# Minibinder variants against arsenate reductase

The target is arsenate reductase.

Target sequence: MKPVIFHNAKCQKSRNGLQYIKDKKIEPEVIEYLKDKPFTVQSLKEIVKKLGVKPFEIVRTQEADYKKIYKGKIFSDDQWINILIENPRLIRRPIIVVGDKAIFGDILEHIDTLL

Starting binder sequence: NEPAEGGERLNEPEIRAVFRRLAELFRRFAATKDPAIYAELMAIMNRYRLPAGERPAMRVMRERVEEVRQ

Modelled complex:
Amino acid sequence: MKPVIFHNAKCQKSRNGLQYIKDKKIEPEVIEYLKDKPFTVQSLKEIVKKLGVKPFEIVRTQEADYKKIYKGKIFSDDQWINILIENPRLIRRPIIVVGDKAIFGDILEHIDTLL
Amino acid sequence: NEPAEGGERLNEPEIRAVFRRLAELFRRFAATKDPAIYAELMAIMNRYRLPAGERPAMRVMRERVEEVRQ
Repeated sequence: MKPVIFHNAKCQKSRNGLQYIKDKKIEPEVIEYLKDKPFTVQSLKEIVKKLGVKPFEIVRTQEADYKKIYKGKIFSDDQWINILIENPRLIRRPIIVVGDKAIFGDILEHIDTLL
Repeated sequence: NEPAEGGERLNEPEIRAVFRRLAELFRRFAATKDPAIYAELMAIMNRYRLPAGERPAMRVMRERVEEVRQ
């Protein structure tokens, strides 16, 4: 199964994750989600389901916009999906997907579990 | 130290070390199906309470271990 990596080339952890996959002689499909903006409600829900987490759990809570706008407020899962589609910088990266499974690749050893 | 239920909170180097150990044990378990290695894998995976960002990889490891055992 060909991996898909949701990648941010400006992020060191995302670059490290991509290189780690390539070092295993695997050529992933690379999606630069901040440039391509590929997410729909359905596609992001599918990714969150594959991760096995709630939508809020993919949010980068260290982001200034999270702290200024969203921190301390309660949103439904559907509302979080819409927020993340409109603000993809809030999505934790990289996300690596193989078939029906997904992990966060910001810790390289997690990639070993998936591949 | 203020671990979650039955577990310790880990910093990033410790998380990496845990997953390296799991990968090593999994390779040996996949090759041998040794029940002692299974028990050690389960003990490690049950010992720690991980944040949401680290839980997906632990779930994948559990699934792979069970696929081999079955």

All structures and outcomes described here are computed predictions rather than measurements, and real binding may differ.

## 1. M61S

With M61S, the predicted association with the target deteriorates sharply. Met61, in the binder's helix 3, rests against target Thr113, whereas the serine variant cannot be placed on the target with confidence. A short polar side chain probably leaves that threonine uncovered. The starting design remains the incumbent.

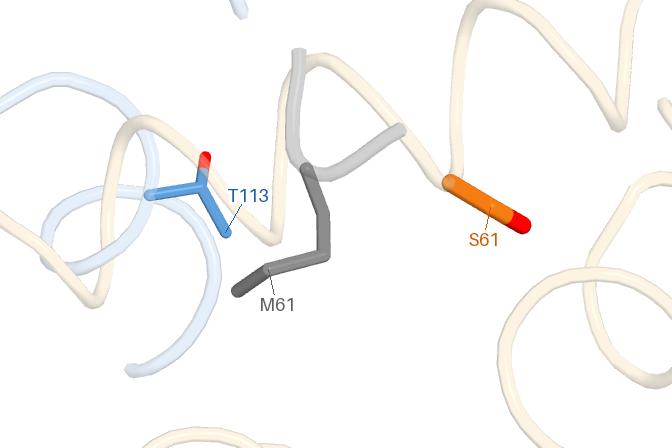
M61S laid onto the earlier design's pose, with the old side chain in gray, the new one in orange and target Thr113 in blue. Each close-up shows one of several predicted models, with close polar atoms joined by dashes; only those that persist from model to model count as bonds in the text.

## 2. A57Y

A57Y brings a large loss in predicted complex formation. Binder Ala57 lies against target Ile103 and His110, and with tyrosine there, no reliable binding arrangement emerges. The likely cause is crowding, as a space that suits a methyl group may not admit an aromatic ring. Alanine stays.

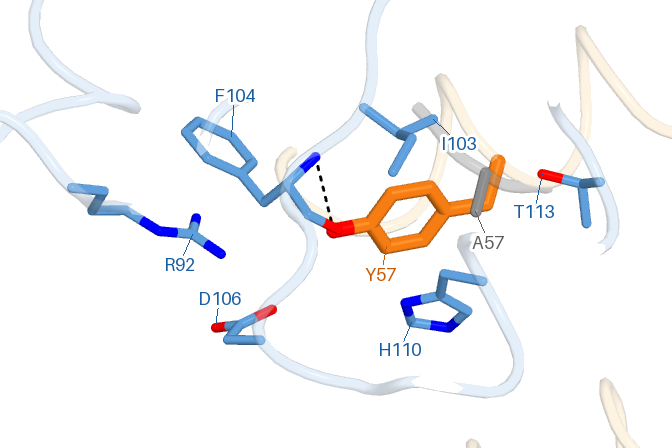
A57Y among target residues including Ile103, Phe104 and His110.

## 3. F19K

All told, the F19K variant is expected to bind more weakly than the incumbent. Phe19, in the binder's helix 1, covers target Glu109, His110 and Thr113. Lysine could in principle pair with the glutamate, but the variant's placement is uncertain, which suggests that this patch prefers a broad nonpolar face to a charge. Phenylalanine is kept.

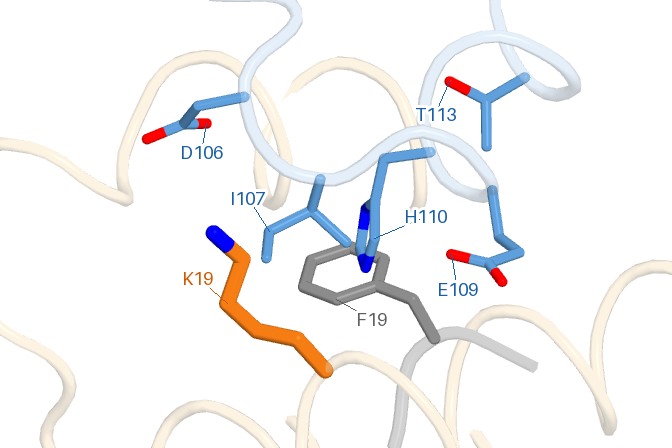
F19K near target Glu109, His110 and Thr113.

## 4. A57V + R64Y

The modelled interface of A57V + R64Y is far worse than the incumbent's, and both substitutions are dropped. In the incumbent, binder Ala57 meets target Ile103 and His110, while binder Arg64 hydrogen-bonds to the backbone of target Thr113. The variant has no dependable pose. Valine may be too bulky, or tyrosine unable to reproduce the hydrogen bond, but their effects cannot be separated.

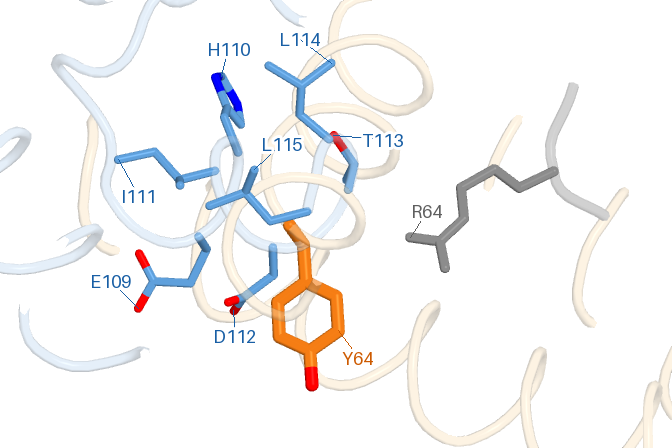
R64Y laid onto the earlier design's pose, beside the target stretch from Glu109 to Leu115.

## 5. E12L

For the E12L variant, predicted binding improves, making it the new incumbent. Binder position 12 touches target Ile107 both before and after. Leucine is plausibly the better neighbour, since it offers that hydrophobic side chain a nonpolar surface without a carboxylate.

Helix 3 also adjusts. Binder Arg59 moves a hydrogen bond from the backbone of target Lys50 to that of Gly52, and binder Val60 gains contact with target Ile103.

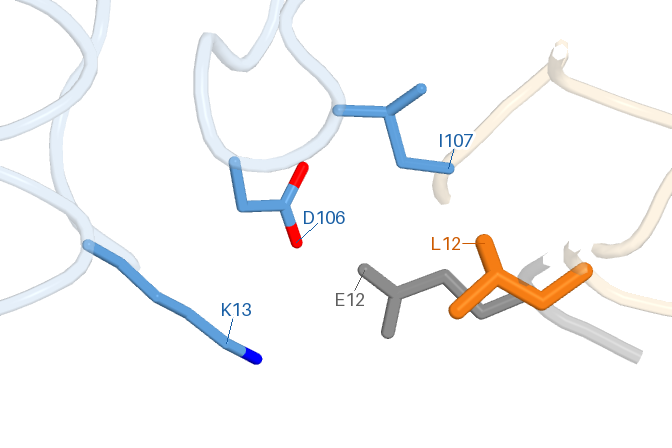
E12L with target Lys13, Asp106 and Ile107.

## 6. G53R

G53R is predicted to reduce affinity, so the incumbent stands. Binder Gly53 only grazes target Arg92 and Phe104. The new arginine presses against Arg92, bringing two positive charges together, and their repulsion may explain the loss in this setting. The adjustments of binder Arg59 and Val60 that came with E12L are also undone.

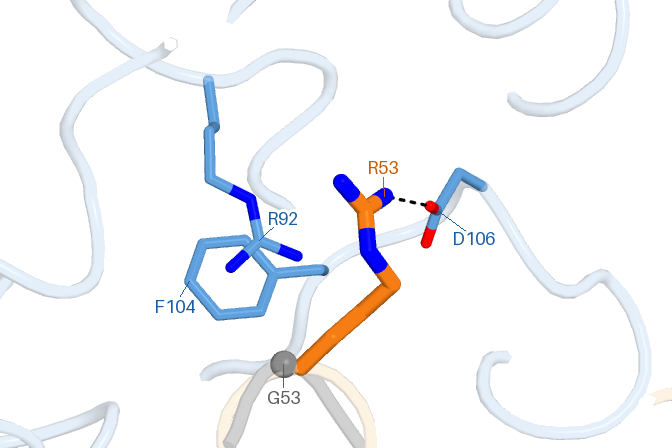
G53R with target Arg92, Phe104 and Asp106.

## 7. P56A

With P56A, the modelled association weakens. Binder Pro56 nestles in a hydrophobic patch formed by target Leu51, Val53, Ile103 and Phe104, of which alanine reaches only Leu51. The proline ring appears to fill this site in a way that a methyl group cannot, and it is retained.

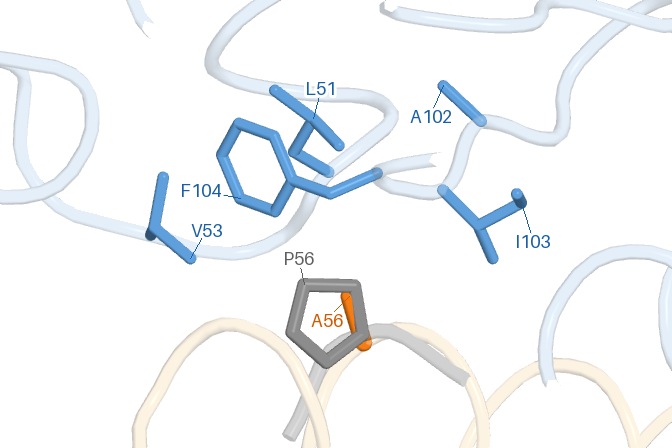
P56A with target residues including Leu51, Val53, Ile103 and Phe104.

## 8. G53R + R55Y

G53R + R55Y yields a gain in predicted complex formation, and both join E12L in the incumbent. Binder position 55 trades a salt bridge with target Glu57 for tyrosine packing against target His110. Binder Arg53 now just brushes target Val53 and Glu57 instead of pressing on Arg92, and binder Ala57 picks up target Thr113.

Because G53R alone loses to the same incumbent, R55Y is what turns the result around. It may help through ring-to-ring contact, or by letting Arg53 sit differently. Whether it would help without Arg53 is untested.

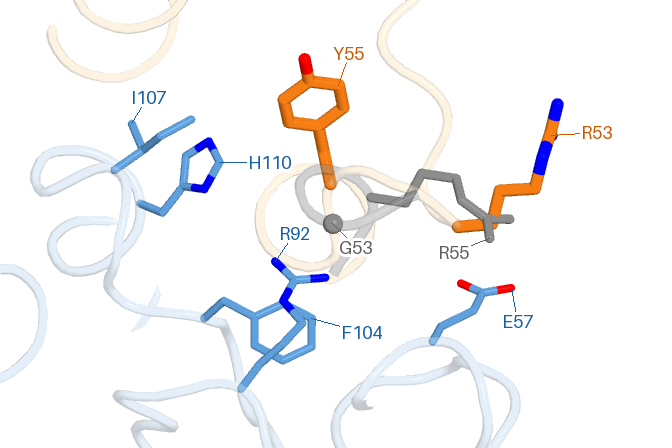
G53R + R55Y with target residues including Glu57, Arg92 and His110.

## 9. R16H + F19N

Overall, R16H + F19N is computed to bind far more weakly and is set aside. In the incumbent, binder Arg16 forms a salt bridge with target Glu109, and binder Phe19 lies across target Glu109, His110 and Thr113. The variant gives no trustworthy complex. Histidine is shorter than arginine and mostly neutral, and asparagine is small and polar, so helix 1 probably loses charge pairing and packing together.

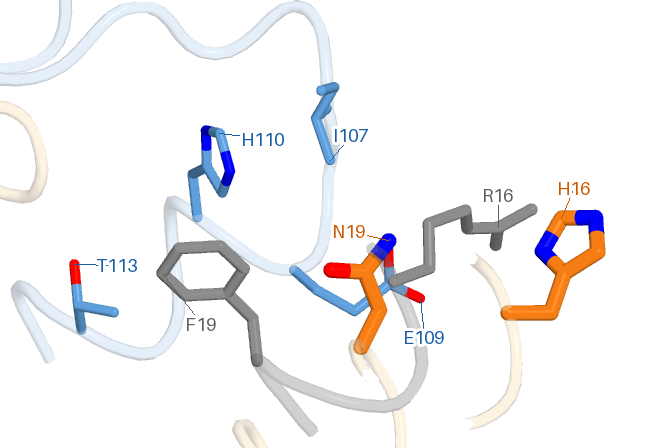
R16H + F19N laid onto the earlier design's pose, with target Ile107, Glu109, His110 and Thr113.

## 10. F19L

The predicted interface of F19L is worse than the incumbent's. Leucine keeps contact with target Glu109 but misses His110 and Thr113. Elsewhere, binder Val60 leaves target Thr113, binder Arg64 loses its hydrogen bond to the backbone of target Leu115, and binder Arg53 moves up against target Arg92. Hydrophobicity alone seems insufficient without the reach of the aromatic ring, and Phe19 stays.

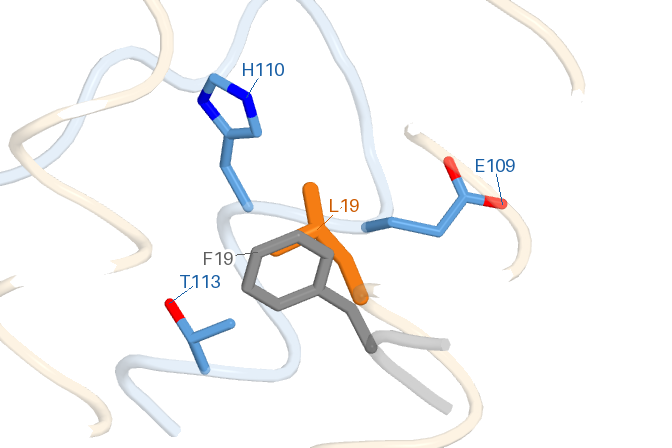
F19L with target Glu109, His110 and Thr113.

## 11. P56F

For the P56F variant, expected binding deteriorates greatly. Where binder Pro56 sits against target Leu51, Ile103 and Phe104, phenylalanine finds no consistent partner, and the binder adopts a different pose. Taken with P56A, this suggests a site of limited size, which alanine underfills and phenylalanine cannot enter. Proline may also help shape the local backbone. The incumbent is unchanged.

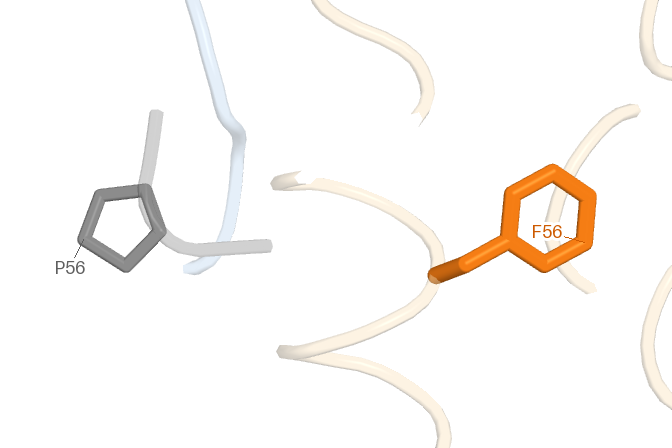
P56F with the old binder laid onto the new pose and no target residue near enough to draw.

## 12. R16M

R16M is predicted to cut affinity substantially and is not kept. Methionine still lies against target Glu109, as binder Arg16 does, but it cannot form the salt bridge. Binder Arg59 also loses its packing against target Gly52. Since contact at position 16 survives, the positive charge is probably what matters there.

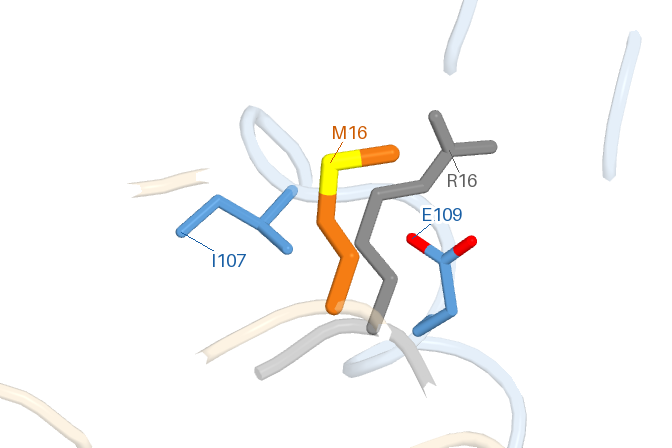
R16M with target Ile107 and Glu109.

## 13. E63Q

With E63Q, the predicted association holds at about the same level. Binder Glu63 forms a salt bridge with target Lys101, while glutamine makes only glancing contact. The ion pair apparently adds little, as is common when water competes for both charges. With no gain, the incumbent keeps Glu63.

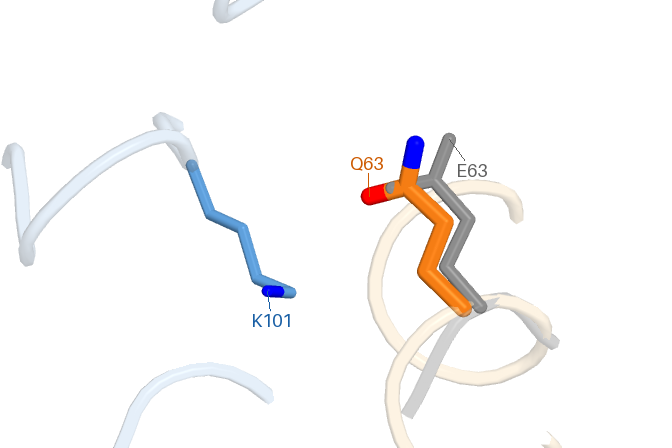
E63Q with target Lys101.

## 14. R64G

R64G causes a large loss in modelled complex formation. Binder Arg64 leans on target Lys101 and hydrogen-bonds to the backbone of target Thr113 and Leu115, at the end of the chain. With glycine, the binder has no well-defined position on the target. Removing the side chain removes its hydrogen-bond donors, and glycine may also loosen helix 3. Arginine is retained.

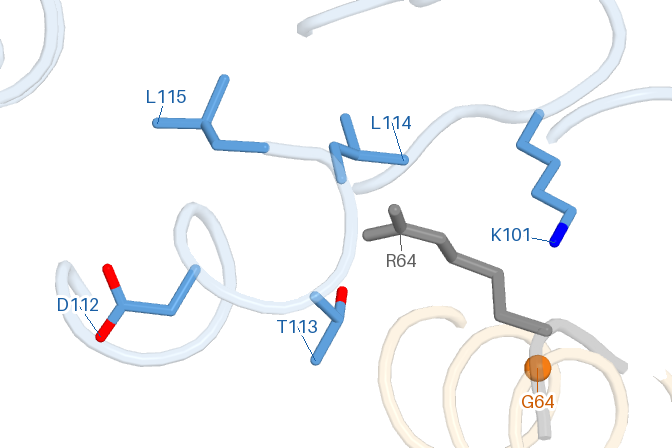
R64G with target residues including Lys101, Thr113 and Leu115.

## 15. E54S

On balance, the E54S variant is predicted to bind more strongly, and it becomes the incumbent. By this stage binder Glu54 has no stable contact with the target, whereas serine hydrogen-bonds to target His110. Binder Arg53 gains packing against target Ile107, and binder Ala57 shifts from target Thr113 to Ile103. A short hydroxyl side chain seems better matched to the distance to the histidine than a long acidic one.

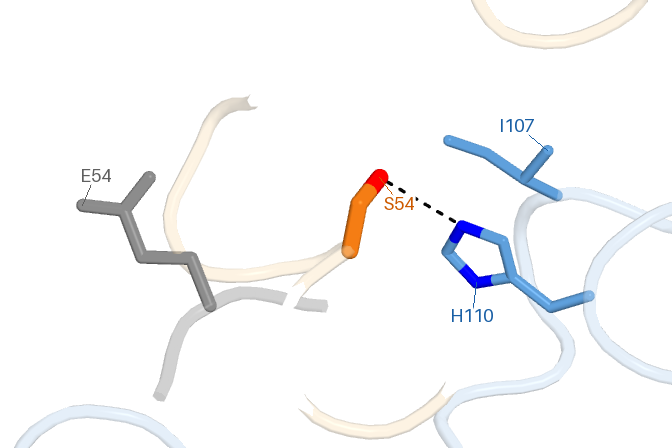
E54S with target Ile107 and His110, the old binder laid onto the new pose.

## 16. R53S

The computed interface of R53S is far worse than the incumbent's. Binder Arg53, although near the like charge of target Arg92, lies against target Ile107, while serine touches target Glu57 instead. The hydrogen bond from binder Ser54 disappears, and binder Pro56 and Ala57 lose target Val53 and Ile103, respectively. Contacts gained by binder Tyr55 and Val60 do not compensate.

Given the loss with G53R alone, arginine's value appears to depend on its neighbours. Beside Ser54 and Tyr55, its packing may outweigh the repulsion. Arg53 stays.

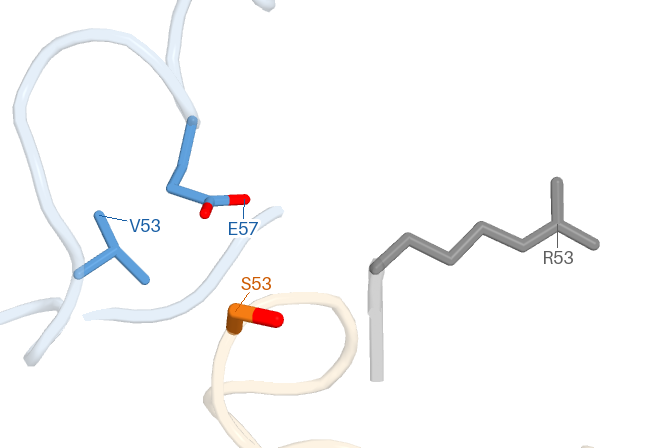
R53S with target Val53 and Glu57, the old binder laid onto the new pose.

## 17. L12E

For the L12E variant, predicted binding falls steeply. The restored glutamate still touches target Ile107, but binder Arg53 no longer does, and binder Ser54 loses its hydrogen bond to target His110. This agrees with the earlier gain from E12L and suggests that leucine also supports the contacts around it. Leu12 is kept.

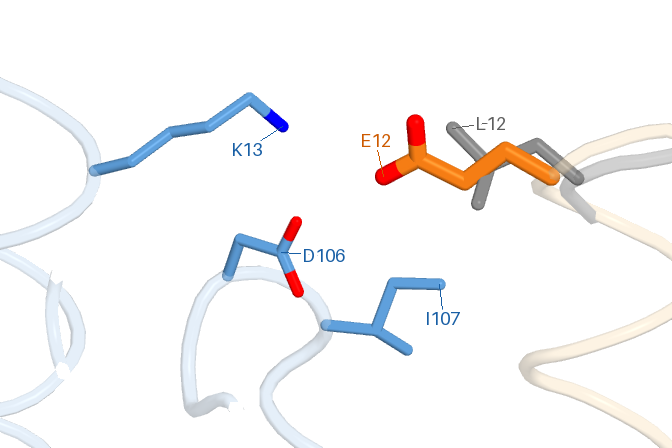
L12E with target Lys13, Asp106 and Ile107.

## 18. R16M + A57L

R16M + A57L is expected to lower affinity greatly, and neither is adopted. The variant has no convincing placement on the target. Methionine cannot make binder Arg16's salt bridge with target Glu109, and leucine probably crowds the spot where binder Ala57 meets target Ile103 and His110. R16M alone is already very costly in an earlier incumbent, so this result says little about A57L itself.

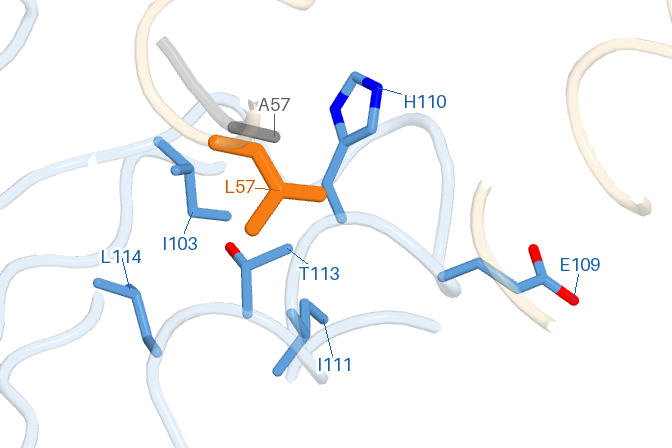
A57L laid onto the earlier design's pose, with target residues including Ile103, His110 and Thr113.

## Final design

The best design is variant 15, which carries E12L + G53R + E54S + R55Y. It is predicted to bind far better than the starting design, and its interface is modelled with confidence.

Final binder sequence: NEPAEGGERLNLPEIRAVFRRLAELFRRFAATKDPAIYAELMAIMNRYRLPARSYPAMRVMRERVEEVRQ

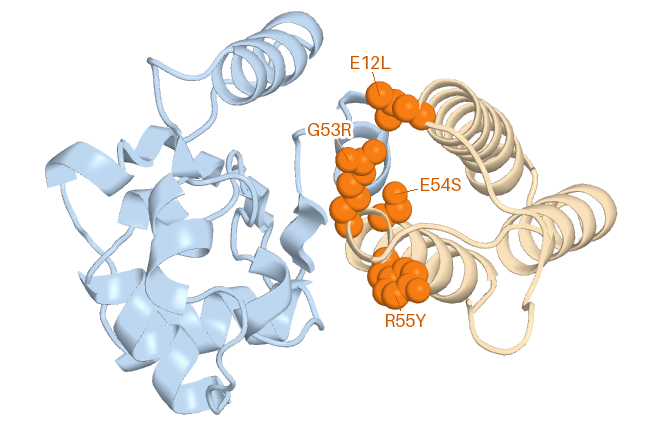
The whole final complex, with the target in pale blue, the binder in pale orange and the side chains that differ from the start as orange spheres.

## What the target wants from a binder

On binder helix 1, the predictions favor a nonpolar Leu12 against target Ile107, a positive Arg16 paired with target Glu109, and an aromatic Phe19 spanning target Glu109, His110 and Thr113.

On binder helix 3, they favor compact residues at the centre: Pro56 in the hydrophobic patch of target Leu51, Val53, Ile103 and Phe104, and Ala57 against target Ile103 and His110. Further along, longer side chains are preferred, with binder Met61 covering target Thr113 and binder Arg64 hydrogen-bonding to its backbone. The charge of binder Glu63 appears dispensable.

Binder positions 53 to 55 are best considered together. Ser54 supplies a short hydrogen-bonding side chain for target His110, and Arg53 is favored alongside Ser54 and Tyr55, though not when introduced alone. Tyr55 is not among the final contacts, so its role there may be indirect.

The predictions argue against an acid at binder position 12, loss of the charge at 16 or the ring at 19, bulky residues at 56 or 57, and trimming the side chains at 53, 56, 61 or 64 in the final design.